Client: An arginine projects from a target helix, with a tyrosine one turn away. What surrounds it? The target is an Actinomycetota heavy metal-responsive transcriptional regulator: MRTEATTALTALTMSQVTSRAGVRPDTVRYYERIGLLPAPARTTGAHRRYDEGVIDRLRFIRGTQRLGLTLTEIGDLLSVRDTGVCPCEPAETMLERHLAEIDAEMTRLGALRAELTSMLSGMSGESCADPLPGAWCPPDREPGRGGG

The starting binder is an antibody Fv, with heavy (HC) and light (LC) chains numbered sequentially: VH: QVQLLESGGKLVKPGGSLRLSCAASGFTFRDSFMIWIRQAPGKGLEWISYITHNGVRIIYADSLMGRFTISRDNAKNSLYLQMNSLRTEDTAVYYCARFYVDNYPDYDFIAYIEHWGQGTLVTVSS VL: DIVMTQSPLSLPVTPGEPASISCRSSQSLDEDDDSTYLEWYLQKPGQSPQLLIYLVSNRASGVPDRFSGSGSGTDFTLKISRVEAEDAGVYYCMQELDGPWTFGGGTKVEIK

Folding the sequences together gives this model.
Amino acid sequence: MRTEATTALTALTMSQVTSRAGVRPDTVRYYERIGLLPAPARTTGAHRRYDEGVIDRLRFIRGTQRLGLTLTEIGDLLSVRDTGVCPCEPAETMLERHLAEIDAEMTRLGALRAELTSMLSGMSGESCADPLPGAWCPPDREPGRGGG
Amino acid sequence: QVQLLESGGKLVKPGGSLRLSCAASGFTFRDSFMIWIRQAPGKGLEWISYITHNGVRIIYADSLMGRFTISRDNAKNSLYLQMNSLRTEDTAVYYCARFYVDNYPDYDFIAYIEHWGQGTLVTVSS
Amino acid sequence: DIVMTQSPLSLPVTPGEPASISCRSSQSLDEDDDSTYLEWYLQKPGQSPQLLIYLVSNRASGVPDRFSGSGSGTDFTLKISRVEAEDAGVYYCMQELDGPWTFGGGTKVEIK
């Protein structure tokens, strides 16, 4: 991981990082522990200080988590992005593995999108009939009696 | 079955060097975080070092004063501890351990030492 | 370094009776986050250590419910509601707040 230790332009506190990135302090500490964030700069009093880049990095981590990637997979992606080389394996193999996982997730999301689109089309365009008094479903559908 | 097998422990004179190995099997080693812990004879446990799955983050106990180096070879499913400038107080059983990290944390960020090897004895004596 | 102090150092217990082990840290383990990285390990005679409790109070897989952990700040406790012969060994607490990570000195539980 390539991390600039220079904090000359901006030196963010933990509180400023958590507020701006929408994460808790233990999230930041956990990511540091597992290598997703670099070790932070410390003041003379041993207080953590962060550069502005940490905000975008946290947003990348959270965004990829929403796509279903594991934290270790995200760490591998960040390592390649930071250095162009995976420290423990060839970059091509690591990239191919992660791309395959991203492709699988995109396929799952595409299938979900197609299903929702089909459900929307099956509602006969733009309008739904008002339900009959005492009914849950519109008149063009039989209310189910099945249990759950 | 998860197995961690340490090797390389032996008698070494003070000031000497020694490299310990830990052979891992029964899990995907390249996705696992690893630790060295030691226990002096009749004494308690002392954490030595920690390395992430990809080697990007490494942490050492302050007491080592830069004398030990942790490394890993994911192609060989192996963890290493290079020990230099050995002292008599380094006499201990050295354990390799797998550190569990929750890859899908919801609210609680879970991490702990999950699996321990059998240990290998290092004796530093004149 | 965070110093972890356990008491008692030795704890003889009659089978079926409760046991309680104290662990005190030199500084609070409850920082600005929700997670308190305090763990308990058991080393049975002649064996490698094994995890009992993580995050103060969560039992590891396969650990009987007679084991419970509690505490906050600097003071933590492991309780065994009814000690069995298989519970003999040395119990260690450990903190993982920041490196270096440290263990307590151990509490030897002996079955009388």

Consultant: That is target R33, flanked by Y30 and I34. The HC loops also reach target T70 to D76, while the LC faces D26, R29 and R48. All structures and binding changes here come from computation, not measurement. Each variant is built on, and compared with, the best design so far: the reference.

Client: What does HC F33Y do?

Consultant: Predicted binding is unchanged. Either ring in CDR-H1 rests against target I34 and T72. The hydroxyl finds no partner, and a new salt bridge from LC E31 to target R48 brings no net benefit.

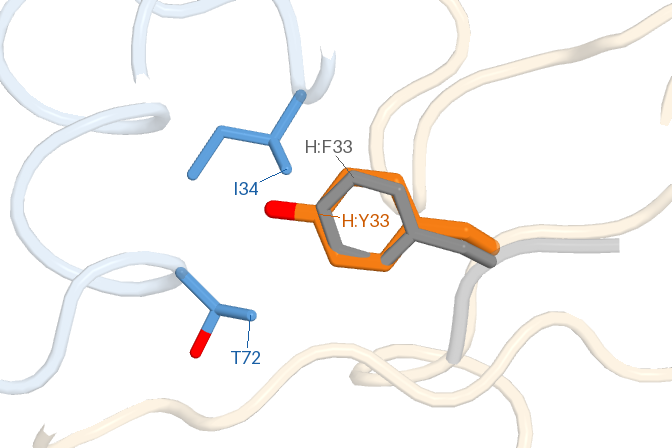
HC F33Y beside target I34 and T72, with the old side chain gray, the new one orange and target residues blue. Only one of the repeated predictions is pictured each time, with dashes for its possible hydrogen bonds; the text goes by what most predictions agree on, which may be fewer bonds.

Client: And HC T52Y, in CDR-H2?

Consultant: The modelled interaction gets weaker. Threonine fits against target I34, whereas the tyrosine variant cannot be placed reliably. The ring may be too large for this spot.

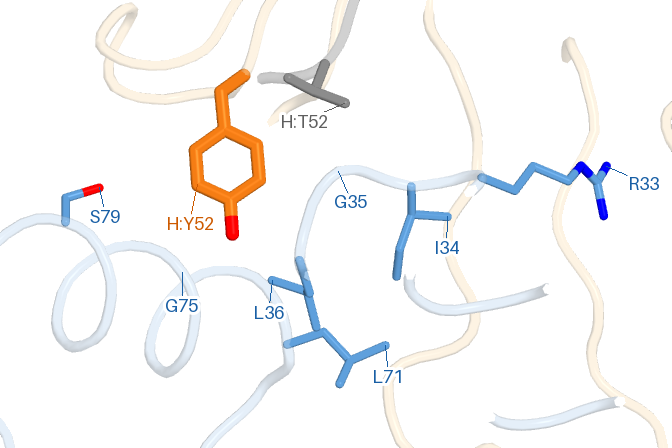
HC T52Y with target R33, I34, G35, L36, L71, G75 and S79.

Client: What about reversing a charge in that loop with HC R57E?

Consultant: Predicted affinity falls sharply. Arginine hydrogen-bonds to the backbone of target E32 and lies against G35. The variant's pose is uncertain, but glutamate cannot donate that bond and may be repelled by E32.

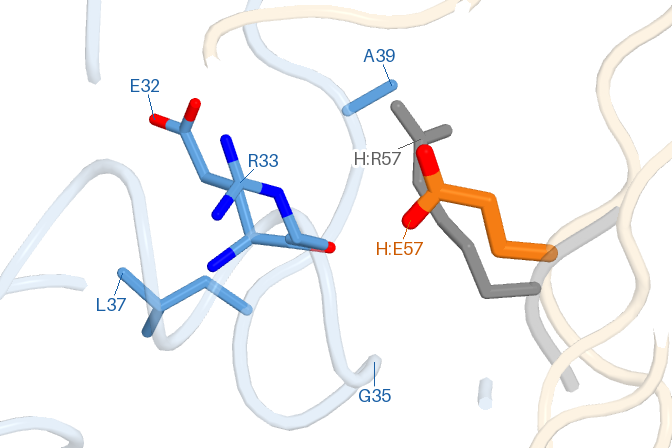
HC R57E laid onto the reference pose, near target E32, R33, G35, L37 and A39.

Client: Suppose HC F33Y is combined with HC N103L?

Consultant: The pair is predicted to impair binding, and no dependable pose emerges. In CDR-H3, N103 touches target T70 and hydrogen-bonds to the backbone of L71 and T72. Since F33Y alone is neutral, suspicion falls on leucine, whose side chain cannot form hydrogen bonds.

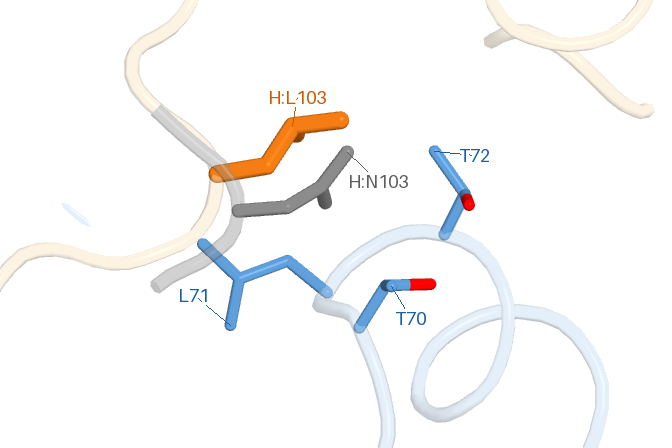
HC N103L with target T70, L71 and T72.

Client: How does HC I110L fare, further along CDR-H3?

Consultant: Predicted affinity holds steady. Both residues hydrogen-bond to target Y30 through their backbone, which probably explains the tolerance. LC Y37 loses its hydrogen bond to target R33 without evident cost.

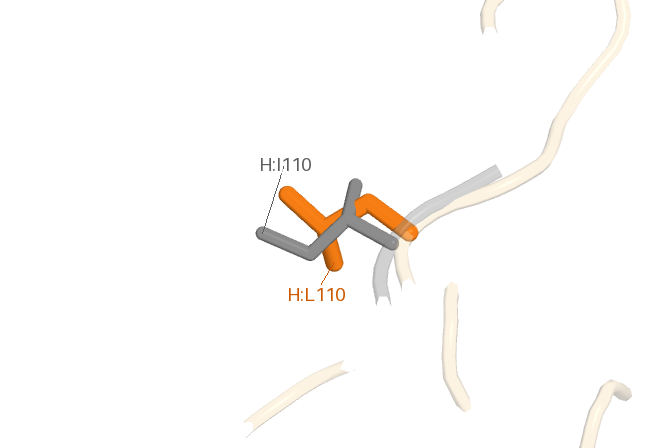
HC I110L, with no target residue close enough to be drawn.

Client: And HC F99Y, at the base of that loop?

Consultant: It is predicted to boost binding. Phenylalanine only grazes target R33, while tyrosine leans against it and forms a hydrogen bond. LC E96 gains a salt bridge to the same arginine, although LC Y37 gives up its hydrogen bond there. The hydroxyl plausibly helps settle R33 among polar partners. This variant becomes the reference.

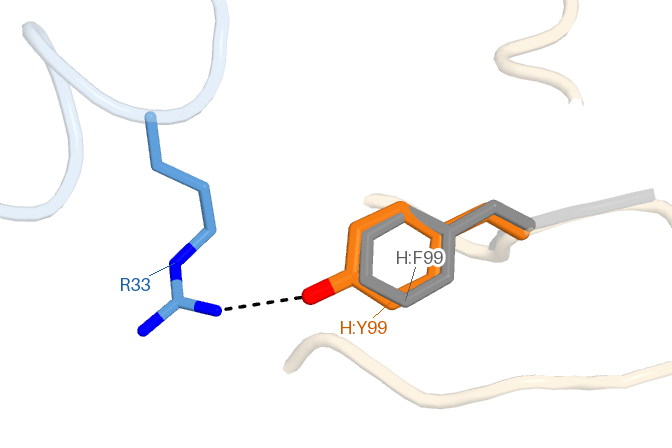
HC F99Y beside target R33.

Client: What happens with HC I110P?

Consultant: Predicted binding is improved, so the reference now includes it. The backbone bond to target Y30 survives, and HC P105 comes to rest against that tyrosine, though HC Y99 no longer packs against target R33. Since leucine makes no difference here, proline may help by stiffening the loop in a suitable shape.

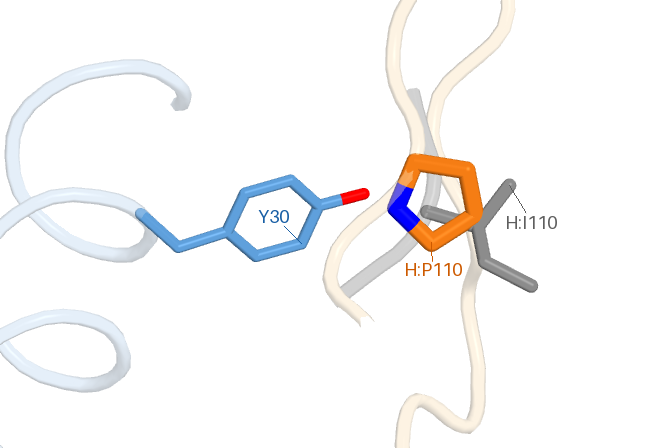
HC I110P beside target Y30.

Client: What of LC Y37T with LC D98I?

Consultant: The modelled interaction gets much weaker. In CDR-L1, threonine still touches target R33, as the larger tyrosine does. In CDR-L3, isoleucine loses the aspartate's salt bridge to target R42 and finds no lasting contact. Both the missing charge and the missing ring could contribute.

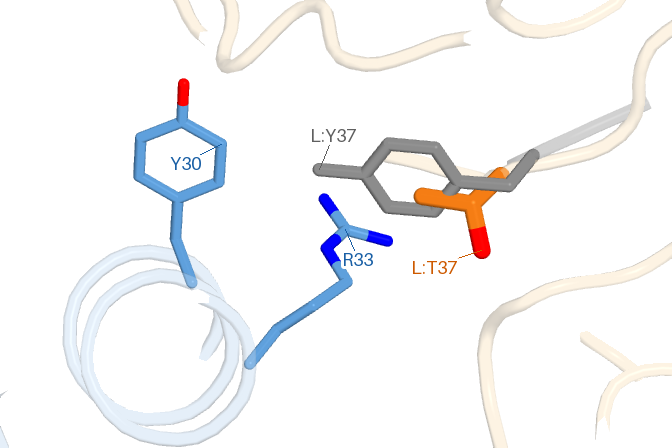
LC Y37T with target Y30 and R33.

Client: And HC V56T together with LC D34W?

Consultant: Predicted binding stays level. Either residue at HC 56 merely brushes target G35 and S79. LC D34, in CDR-L1, has a mixed role: it touches target P25, bonds to the D26 backbone and pairs with R29, but sits near D26's negative charge. Tryptophan only packs against D26, while LC S35 gains hydrogen bonds to that residue. Gains and losses may cancel.

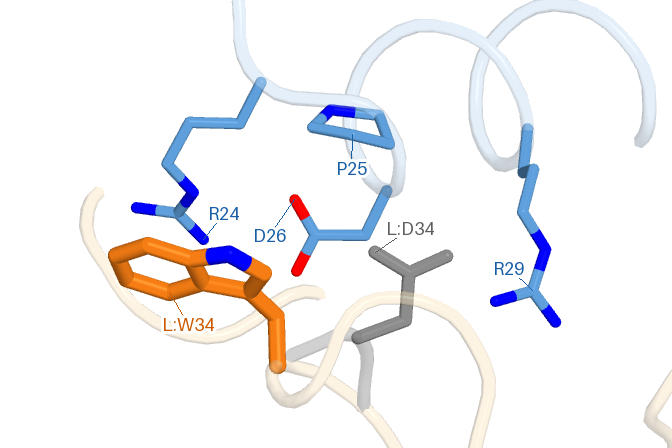
LC D34W with target R24, P25, D26 and R29.

Client: How about HC N54D plus HC F109L?

Consultant: They are predicted to diminish binding greatly, leaving the pose unresolved. In the reference, N54 in CDR-H2 hydrogen-bonds to the backbone of target G75, and F109 in CDR-H3 covers D26, T27 and Y30. Aspartate could put a negative charge near target D76, and leucine offers less surface than the ring. Their shares cannot be separated.

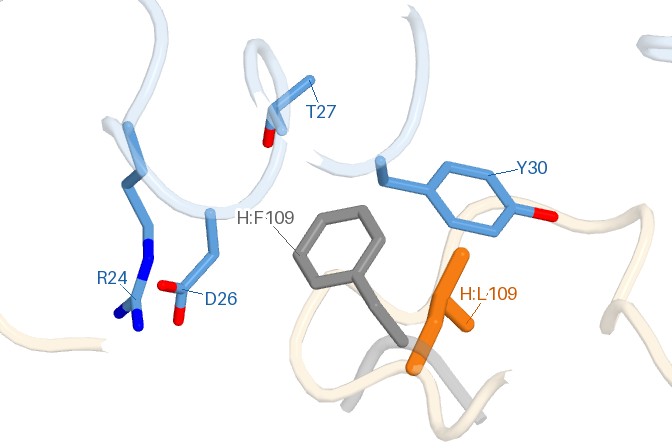
HC F109L with target R24, D26, T27 and Y30.

Client: What comes of HC N103Q with LC D34S?

Consultant: Predicted affinity rises, and both join the reference. Glutamine keeps the side-chain hydrogen bonds to target L71 and T72 and the contact with T70, and adds packing against T72, though the backbone-to-backbone bond with L71 goes. Serine gives up the salt bridge but hydrogen-bonds to both target D26 and R29, without charge repulsion. LC S35 also gains bonds to D26, while HC N54 loses its bond to target G75. Either substitution, or both, could account for the gain.

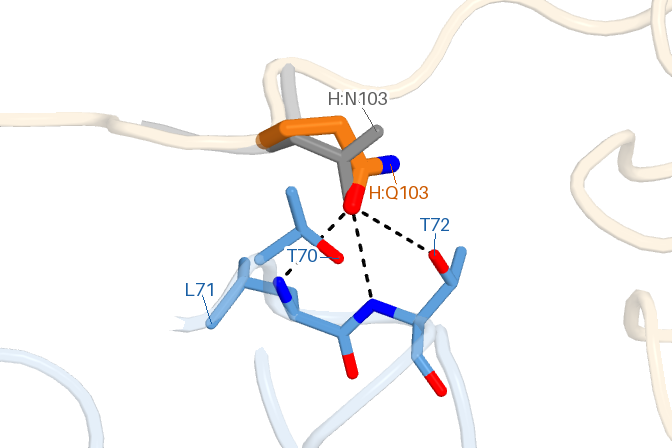
HC N103Q with target T70, L71 and T72.

Client: What if that serine changes, as LC S34I?

Consultant: Predicted binding is about the same. Isoleucine trades the hydrogen bonds for packing against target P25 and R29. LC D33 and L97 gain backbone bonds to target D26 and R29 respectively, while LC E31 loses its R29 packing and R48 salt bridge. The region seems able to rearrange, and serine stays.

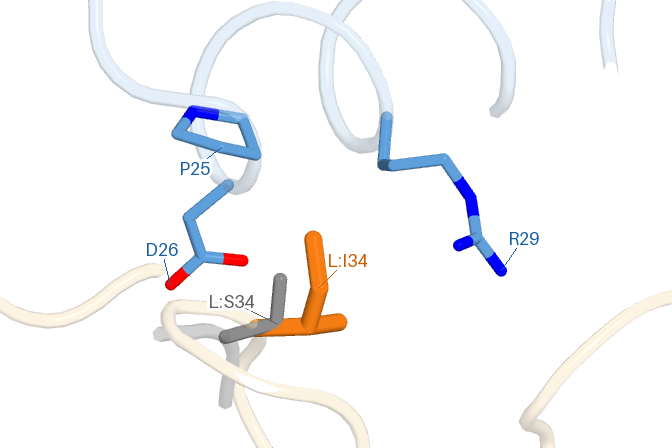
LC S34I with target P25, D26 and R29.

Client: Does HC D31T, in CDR-H1, matter?

Consultant: The modelled interaction is essentially unaltered. Threonine settles against target T72, which aspartate hardly reaches, but HC Y104 loses its packing against target G68.

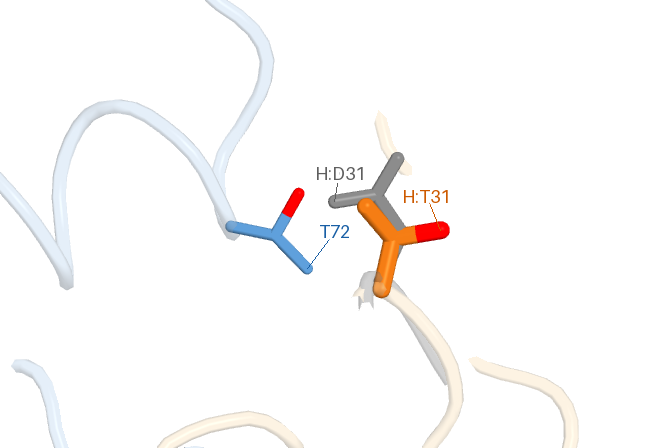
HC D31T beside target T72.

Client: And HC D31S?

Consultant: Predicted affinity shows no real change. Serine, like aspartate, just skims target T72, suggesting that this peripheral position needs no charge.

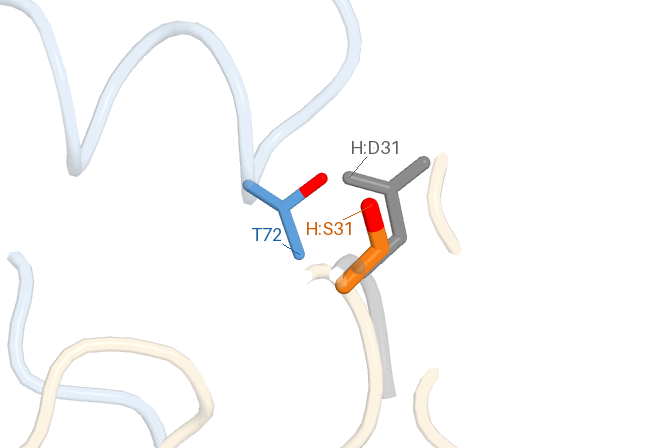
HC D31S beside target T72.

Client: What does HC R57I do?

Consultant: Predicted binding is reduced. Isoleucine retains contact with target G35 but loses the E32 backbone bond and the packing against R33. HC Y104 also slips off target G68. Taken with the glutamate result, this suggests the position benefits from a long, positive hydrogen-bond donor.

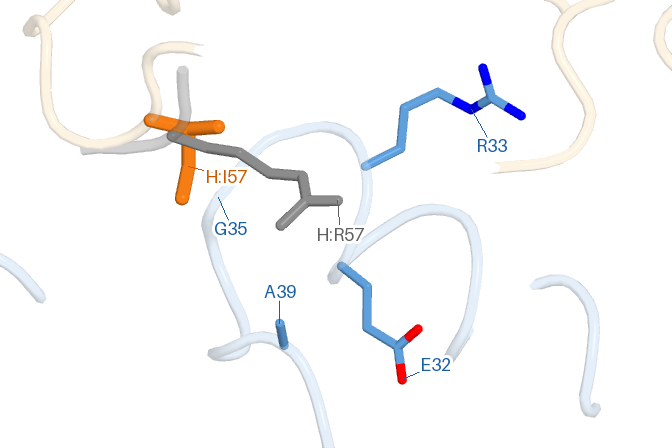
HC R57I with target E32, R33, G35 and A39.

Client: And HC Y107A, in CDR-H3?

Consultant: Predicted binding is unchanged. Alanine preserves the bond from its backbone to target R24, and HC D106 adds another. The ring appears dispensable.

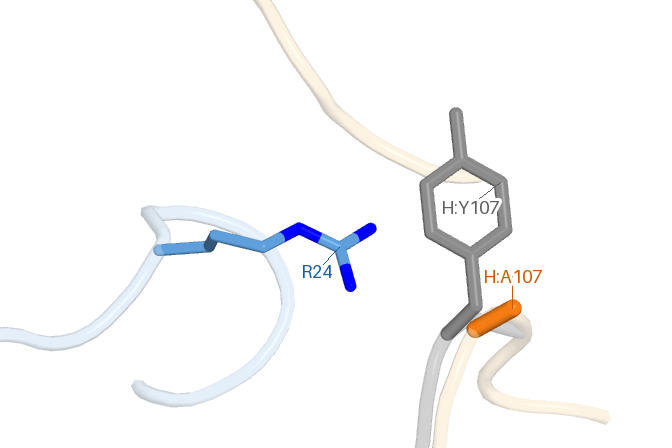
HC Y107A beside target R24.

Client: Which design comes out best overall?

Consultant: The one carrying HC F99Y, I110P and N103Q with LC D34S. Its predicted binding is greatly improved over the start, with moderate confidence in the modelled interface: VH: QVQLLESGGKLVKPGGSLRLSCAASGFTFRDSFMIWIRQAPGKGLEWISYITHNGVRIIYADSLMGRFTISRDNAKNSLYLQMNSLRTEDTAVYYCARYYVDQYPDYDFPAYIEHWGQGTLVTVSS VL: DIVMTQSPLSLPVTPGEPASISCRSSQSLDEDDSSTYLEWYLQKPGQSPQLLIYLVSNRASGVPDRFSGSGSGTDFTLKISRVEAEDAGVYYCMQELDGPWTFGGGTKVEIK

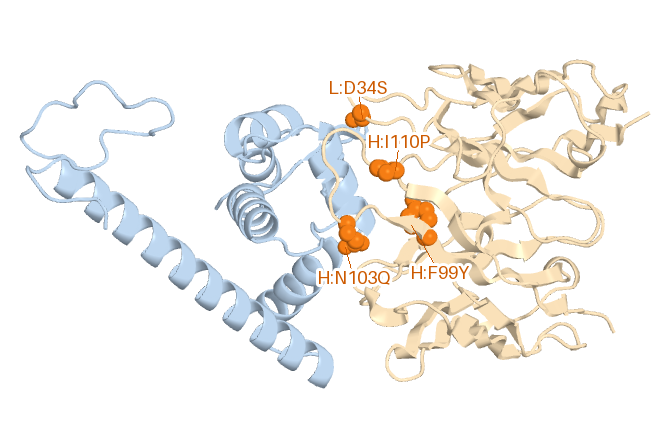
The whole final complex, with the target pale blue, the binder pale orange and side chains that differ from the start as orange spheres.

Client: So what does this target want from a binder?

Consultant: The predictions favor polar partners around target R33, namely HC Y99 and LC E96, with LC Y37 packed alongside. At target Y30, they favor proline at HC 110, with HC P105 and F109 providing cover. Target T70 to T72 suits an amide at HC 103, the E32 backbone suits arginine at HC 57, and I34 suits a compact residue at HC 52. Acidic LC E31 and D98 complement target R29, R42 and R48. Serine at LC 34 fits between target D26 and R29, though isoleucine does as well, and HC 31 and 107 are also forgiving.

The models argue against a bulky ring at HC 52, glutamate or isoleucine at HC 57, and probably leucine at HC 103. They also disfavor LC Y37T with D98I, and HC N54D with F109L, although that evidence applies only to the pairs.